# Fitting a nanobody to a bacterial NUDIX hydrolase

This site on a bacterial NUDIX hydrolase mixes greasy methionines and aromatic rings with charged arginines and glutamates. A binder has to cover the nonpolar surface without leaving the charges cut off from both water and a partner. Here the binder is a 120-residue nanobody. All structures and outcomes below are computed rather than measured, and real binding may differ.

Target sequence: MKTIDIVGENYCGNWDKTRTACRGIVIDGDRILLSYAAKTNQWMIPGGGLESNESDEECCIREIAEETGIVVETSQCLLEIDEYYGDWKWVNRYFNCKAIGTTEIKQTEREIQVGMEPRWLEISEIKNIFSQYDSYKGIHEMRSGMYLREYTALSELINSNK

Starting nanobody: EVQLVESGGGVVQPGGSLRLSCAASGFTFSKYNLYWYRQAAGIERELIASILTGGKFGYVDSVKGRFTISRDNSENTMYLQMNSLRAEDTGLYYCAALGIEDGPDIARYWGQGTLVTVSS

Predicted structure:
Amino acid sequence: MKTIDIVGENYCGNWDKTRTACRGIVIDGDRILLSYAAKTNQWMIPGGGLESNESDEECCIREIAEETGIVVETSQCLLEIDEYYGDWKWVNRYFNCKAIGTTEIKQTEREIQVGMEPRWLEISEIKNIFSQYDSYKGIHEMRSGMYLREYTALSELINSNK
Amino acid sequence: EVQLVESGGGVVQPGGSLRLSCAASGFTFSKYNLYWYRQAAGIERELIASILTGGKFGYVDSVKGRFTISRDNSENTMYLQMNSLRAEDTGLYYCAALGIEDGPDIARYWGQGTLVTVSS
Repeated sequence: MKTIDIVGENYCGNWDKTRTACRGIVIDGDRILLSYAAKTNQWMIPGGGLESNESDEECCIREIAEETGIVVETSQCLLEIDEYYGDWKWVNRYFNCKAIGTTEIKQTEREIQVGMEPRWLEISEIKNIFSQYDSYKGIHEMRSGMYLREYTALSELINSNK
Repeated sequence: EVQLVESGGGVVQPGGSLRLSCAASGFTFSKYNLYWYRQAAGIERELIASILTGGKFGYVDSVKGRFTISRDNSENTMYLQMNSLRAEDTGLYYCAALGIEDGPDIARYWGQGTLVTVSS
């Protein structure tokens, strides 16, 4: 498993708070599944926070199903991207996933408020979207970092399969 | 109950000024990064200004030099001073809050918006 660090400008140099998220690269042909926050025009690889009574794989499967309605099976975790902001370390573990069915979407209040919806996009289109991470520097550091994170994850996991 | 309430919108002529306020309640205001977004008819909300917990602030190029963001943690209020207003500044203005503990993904709290109309 490869580990990559993204260090925010507001990182205070150490951390005493951390949270882990599990995220899935779900590929169907030339397309990949994303979550899209329509009210803010913000894209992300689907996933969410690890709960105390589940494995990383269970978290990834659960979060993708709740967020997108797509039921997946996971392979091994190939990549960890750690983000540092303030006194926090945010751990992001990425899995390759295969869609095997559908289920009912169960969005959080936060996701409903921003108009979160699943979208299948071509991989080249998605790389173009996330490559815009620098345009948020100086204005929205965490969004800049998130787009860099997602661009990095796609580059590491998809390109390695070629 | 968490609330963000924008105020101060209105109708103004080109070259005019407005001051927007975003009053917050129901969360620890000083621990949240704060943002102004605007939405013109028929387009997505665009980020225009930010002010972080440490006081660092930023602007998109289209408003830089004309708009000033500020926050008063003792009053739980964020402000946007808008000077030299242009027709393209017309839109619905939203405040948003994202705490570091909420993660880097999406803003935690949103207001309902206040309308700014710049017309002759």

Numbering runs sequentially along each chain, not by an antibody scheme. Substituted residues are always the nanobody's, and the partners they touch are the target's.

1. Tyr35→Asp/Arg108→Phe changes a CDR1 tyrosine resting on the target's His140 and a CDR3 arginine close to its Arg110. The predicted verdict is improved binding, and this becomes the best design so far. Asp35 hydrogen-bonds to His140, Phe108 lies against Arg110 and Val114, and the binder's Tyr37 gains a hydrogen bond to Arg143. Relief of charge repulsion and better polar pairing may both help, but their shares cannot be separated.

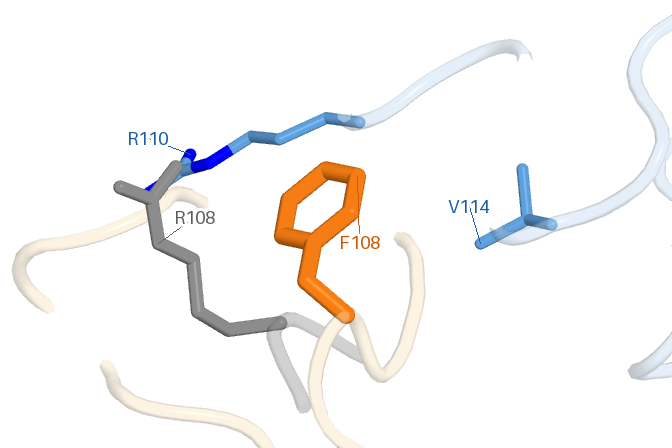
Arg108→Phe, with the old side chain in gray, the new one in orange, and target residues Arg110 and Val114 in blue. Dashes in these pictures mark polar contacts in a single prediction; the text counts only contacts that most of the models share.

2. Asn33→Gly/Asp102→Asn/Phe108→Met alters a faint contact with Met142, a salt bridge to Arg110 and the new aromatic contact, respectively. The variant is predicted to bind less strongly than the best design so far and is dropped. Gly33 has no steady partner, Asn102 only grazes Trp90, and Met108 turns to Thr40. Giving up both charge pairing and packing at Arg110 is a plausible cause.

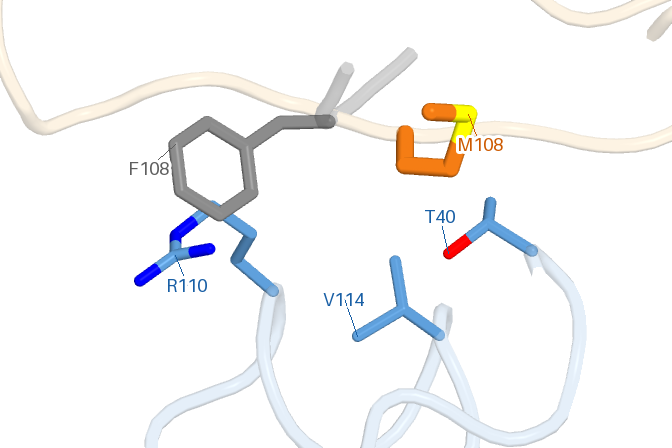
Phe108→Met, with target residues Thr40, Arg110 and Val114.

3. Gly103→Gln adds a side chain where CDR3 just brushes Trp90. It may make the binder far less potent, according to the prediction, so glycine stays. No reliable bound arrangement emerges, leaving no contacts to interpret. The loop may need glycine's small size or backbone freedom.

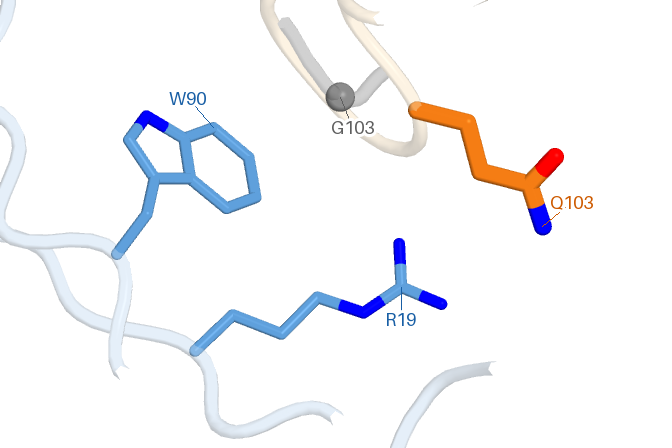
Gly103→Gln, with target residues Arg19 and Trp90.

4. Asn33→Trp/Glu101→Met replaces the asparagine at the edge of Met142 and a CDR3 glutamate lying against Trp88. The computed verdict is greatly reduced binding, and neither is kept. The complex is again too uncertain to read. Crowding by tryptophan or loss of the glutamate could be responsible.

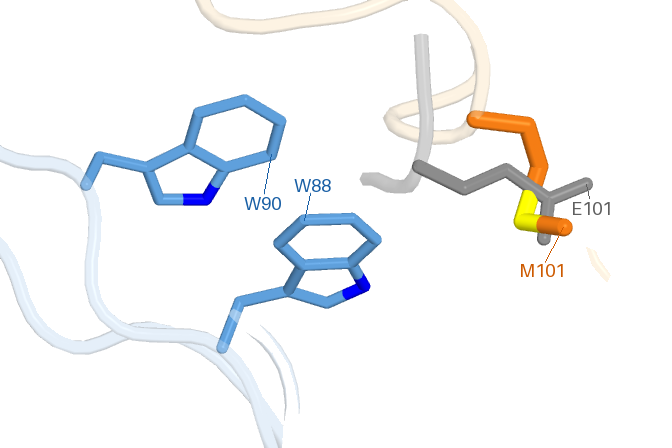
Glu101→Met, with target residues Trp88 and Trp90.

5. Leu98→Tyr/Ile100→Lys changes two nonpolar CDR3 residues. Leu98 touches Met142, while Ile100 sits against Tyr85 and Trp88 and hydrogen-bonds through its backbone to Trp90. The variant is expected to bind less strongly and is set aside. Tyr98 keeps Met142 and adds a hydrogen bond to His140, but Lys100 only skims Asn10, Gly86 and Trp88. Lost packing on the aromatic patch probably outweighs anything the tyrosine offers.

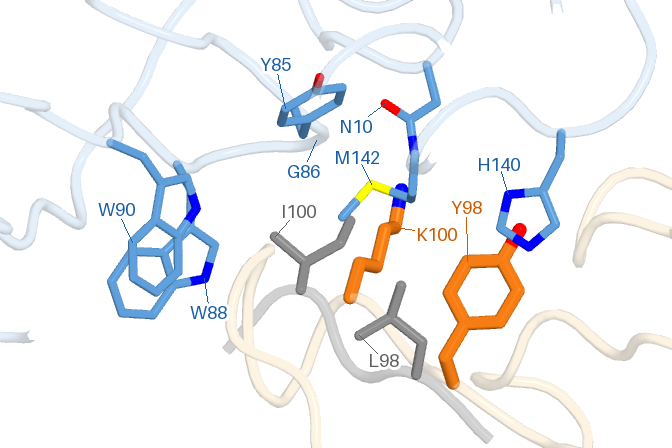
Leu98→Tyr/Ile100→Lys, with target residues including Tyr85, Trp88, Trp90, His140 and Met142.

6. Phe57→Ala trims a CDR2 ring that hardly reaches Gly138. The prediction suggests a more potent binder, and the substitution is carried forward. Ala57 makes the same marginal contact, so the contacts do not explain the gain.

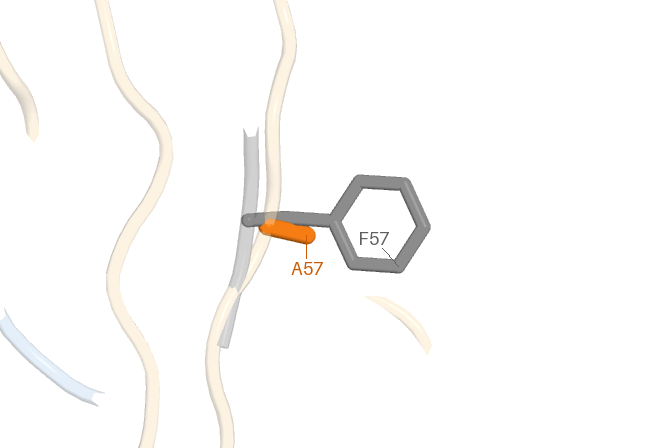
Phe57→Ala, with no target residue close enough to be drawn.

7. Asp102→Met/Pro104→Val replaces the aspartate paired with Arg110 and a CDR3 proline nestled against Tyr85 and Trp90. The modelled verdict is much weaker binding, and both are rejected. Met102 finds no lasting partner, Val104 touches Arg110 instead of the rings, and the binder's Ile100 loses its hold on Tyr85 and Trp90. The missing salt bridge and a less rigid loop could each contribute.

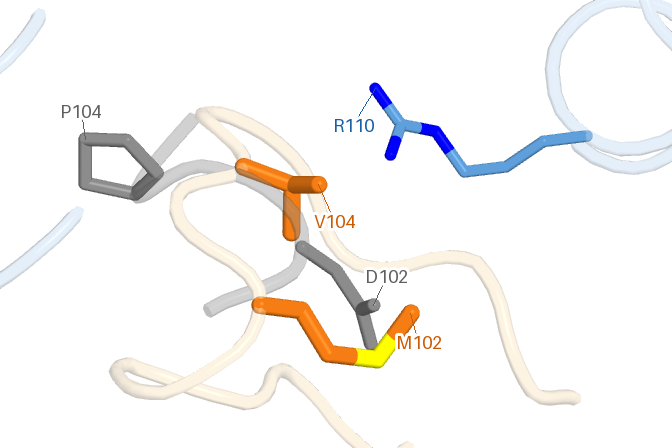
Asp102→Met/Pro104→Val near target Arg110, with the old binder laid onto the new pose.

8. Asp35→Tyr/Glu101→Asp/Ile106→Trp changes the hydrogen-bond partner of His140, the glutamate on Trp88, and a CDR3 isoleucine touching Met44 and Val114. This variant is predicted to bind far less strongly and is discarded. The nanobody docks differently: Tyr35 meets Asn10, Asp101 has no steady contact, and Trp106 lies among Tyr85, Trp90, Met142 and Gly145. Disturbing several anchors at once may undo the fit, and no single substitution can be blamed.

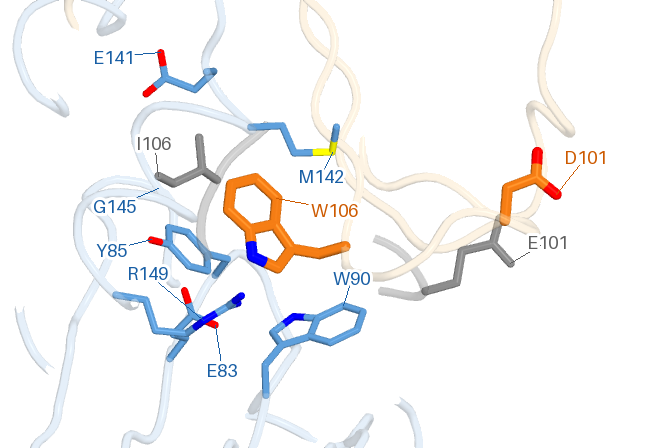
Glu101→Asp/Ile106→Trp, with the old binder laid onto the new pose and target residues including Tyr85, Trp90, Met142 and Gly145.

9. Leu34→Met/Leu52→Thr/Ile106→Tyr changes a CDR1 leucine with no steady target contact, a CDR2 leucine grazing Glu141, and the isoleucine on Met44 and Val114. Together they are expected to make the binder more potent, and all three are kept. Met34 and Thr52 have no steady partners, while Tyr106 covers Met44 and Val114 and extends to Met116. The binder's Phe108 trades Val114 for Gln113. Fuller coverage of the nonpolar patch is a likely reason, though the tyrosine is not tested alone.

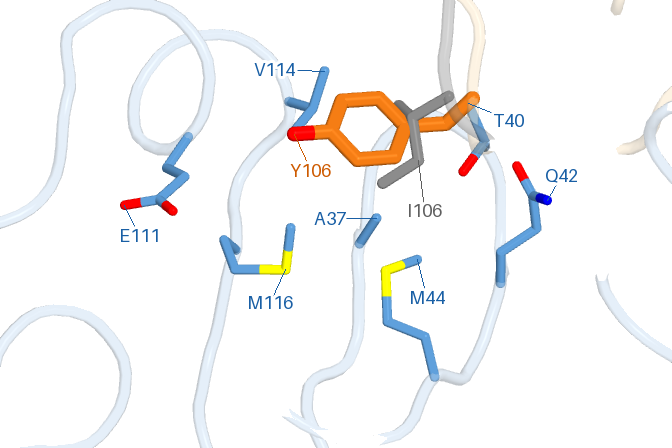
Ile106→Tyr, with target residues including Met44, Val114 and Met116.

10. Asp35→Glu lengthens the acid that hydrogen-bonds to His140. The predicted verdict is essentially unchanged binding, so aspartate stays. Glu35 keeps the bond and adds some packing against the histidine, suggesting that either carboxylate can serve.

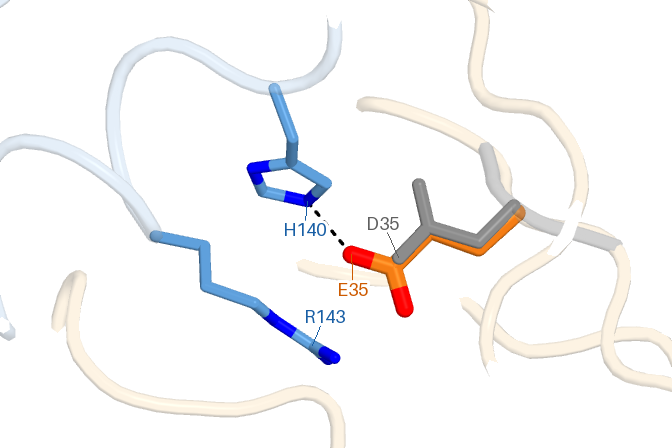
Asp35→Glu, with target residues His140 and Arg143.

11. Tyr59→His/Glu101→Phe replaces a CDR2 tyrosine lightly touching Ile139 and the glutamate on Trp88. The variant is computed to bind far less strongly than the best design so far and is dropped. His59 brushes Gly138 and Ile139, and Phe101 contacts Tyr85 and Trp88, with a backbone hydrogen bond to the latter. But the nanobody shifts: its Ile100 loses Tyr85, and its Ser50 loses a hydrogen bond to the Ile139 backbone. The new ring may win its contacts at a neighbor's expense.

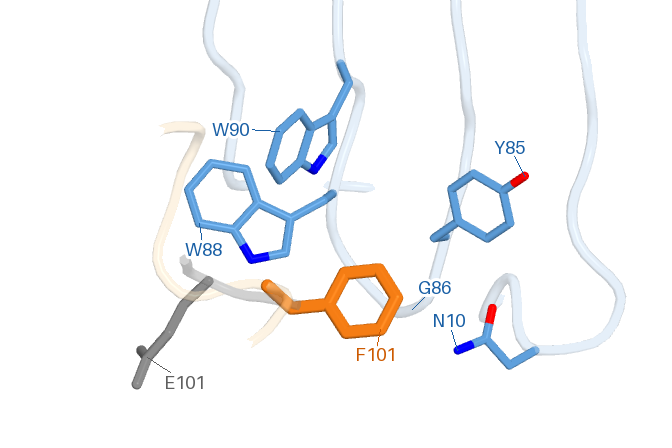
Glu101→Phe, with target residues including Tyr85, Trp88 and Trp90.

12. Pro104→Trp/Tyr109→Asp changes the proline on Tyr85 and Trp90 and a CDR3 tyrosine without a steady partner. The pair may leave the binder far less potent, by the prediction, and is not kept. The pose shifts, with Trp104 against Met44, Met116 and Met146 and Asp109 still unengaged. As with valine, position 104 leaves the aromatic patch, hinting that proline's compact ring helps seat the loop there.

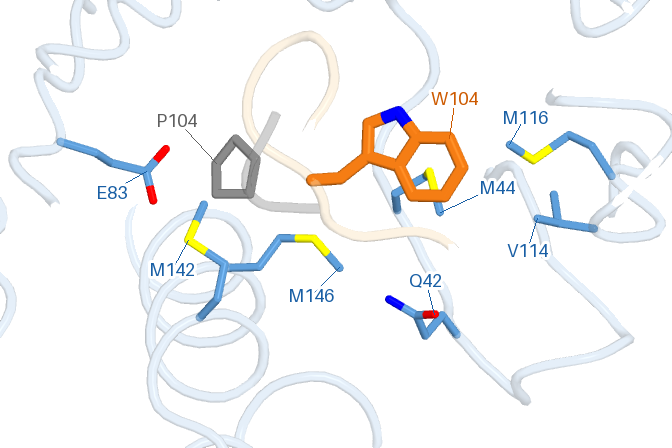
Pro104→Trp, with target residues including Met44, Met116 and Met146.

13. Asp105→Pro replaces a CDR3 aspartate that forms salt bridges with Arg23 and Arg149, makes a backbone hydrogen bond to Gln42 and touches Met146, though it sits near the like-charged Glu83. The computed verdict is sharply reduced binding, so aspartate stays. Pro105 merely grazes Trp90 and Arg110, and in the shifted complex the binder's Ile100 and Glu101 lose their aromatic packing. Proline has neither a charge nor a backbone NH and restricts the loop, any of which could matter.

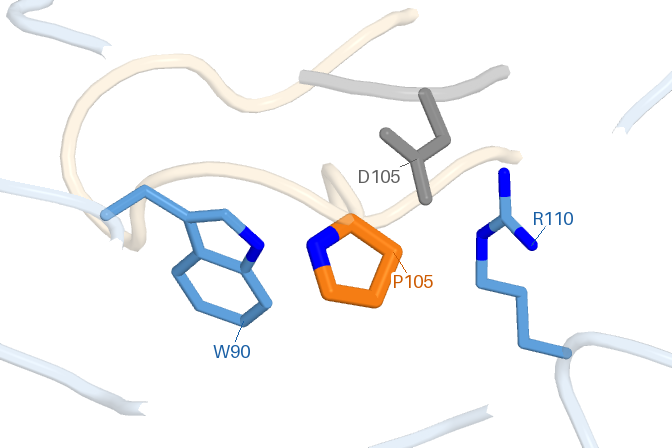
Asp105→Pro, with the old binder laid onto the new pose and target residues Trp90 and Arg110.

14. Tyr59→Val shrinks the residue at the fringe of Ile139. The variant is predicted to bind about as strongly as the best design so far, which keeps its tyrosine. Val59 touches Ile139 just as lightly, and the binder's Ser50 hydrogen bond and its Phe108 contact with Gln113 lapse without evident cost. The ring at 59 seems to contribute little.

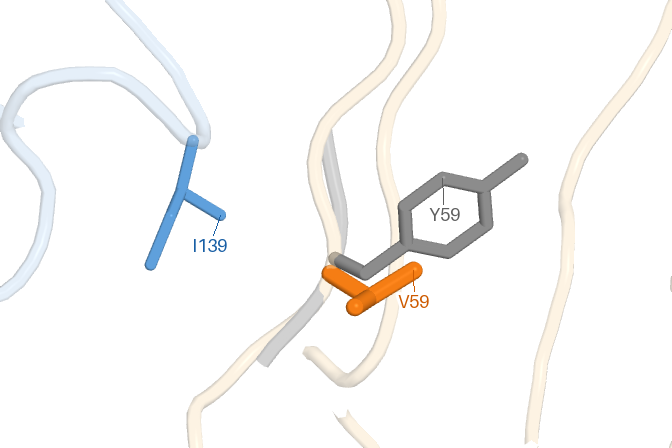
Tyr59→Val, with target residue Ile139.

15. Tyr106→Trp enlarges the ring covering Met44, Val114 and Met116. It is expected to make the binder less potent, and tyrosine stays. Trp106 retains those partners and adds Ala37, while the binder's Phe108 loses Gln113. The contacts do not clearly explain the decline, though the bulkier ring may fit less comfortably.

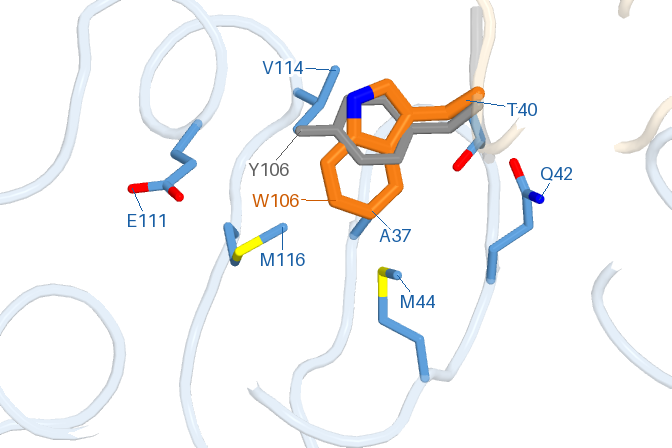
Tyr106→Trp, with target residues including Ala37, Met44, Val114 and Met116.

The best design overall is variant 9, which carries Leu34→Met/Tyr35→Asp/Leu52→Thr/Phe57→Ala/Ile106→Tyr/Arg108→Phe. It is predicted to bind far better than the start, with a confidently modelled interface.

Final nanobody: EVQLVESGGGVVQPGGSLRLSCAASGFTFSKYNMDWYRQAAGIERELIASITTGGKAGYVDSVKGRFTISRDNSENTMYLQMNSLRAEDTGLYYCAALGIEDGPDYAFYWGQGTLVTVSS

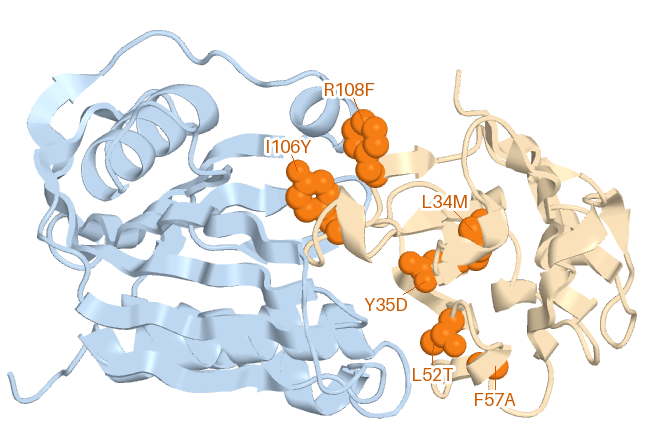
The final complex, with the target in pale blue, the binder in pale orange, and side chains that differ from the start as orange spheres.

What does this target want from a binder? The predictions favor a CDR3 that meets the target's arginines with acids: Asp105 for Arg23 and Arg149, and Asp102 for Arg110. The same loop should lay Ile100, Glu101 and Pro104 across the target's Tyr85, Trp88 and Trp90, keep glycine at 103, and rest Leu98 on Met142. The favored combinations also place tyrosine at 106 over Met44, Val114 and Met116, and phenylalanine at 108 beside Arg110. Outside CDR3, either acid at 35 suits the target's His140, alanine is preferred to phenylalanine at 57, and 59 accepts tyrosine or valine.

The predictions argue against a positive charge beside the target's Arg110, lysine at binder position 100, tryptophan at 106, and the tested replacements from 101 to 105, though many of these came in combinations. Extra contacts from a larger side chain are no assurance of better predicted binding, especially when the rest of the loop loses its own.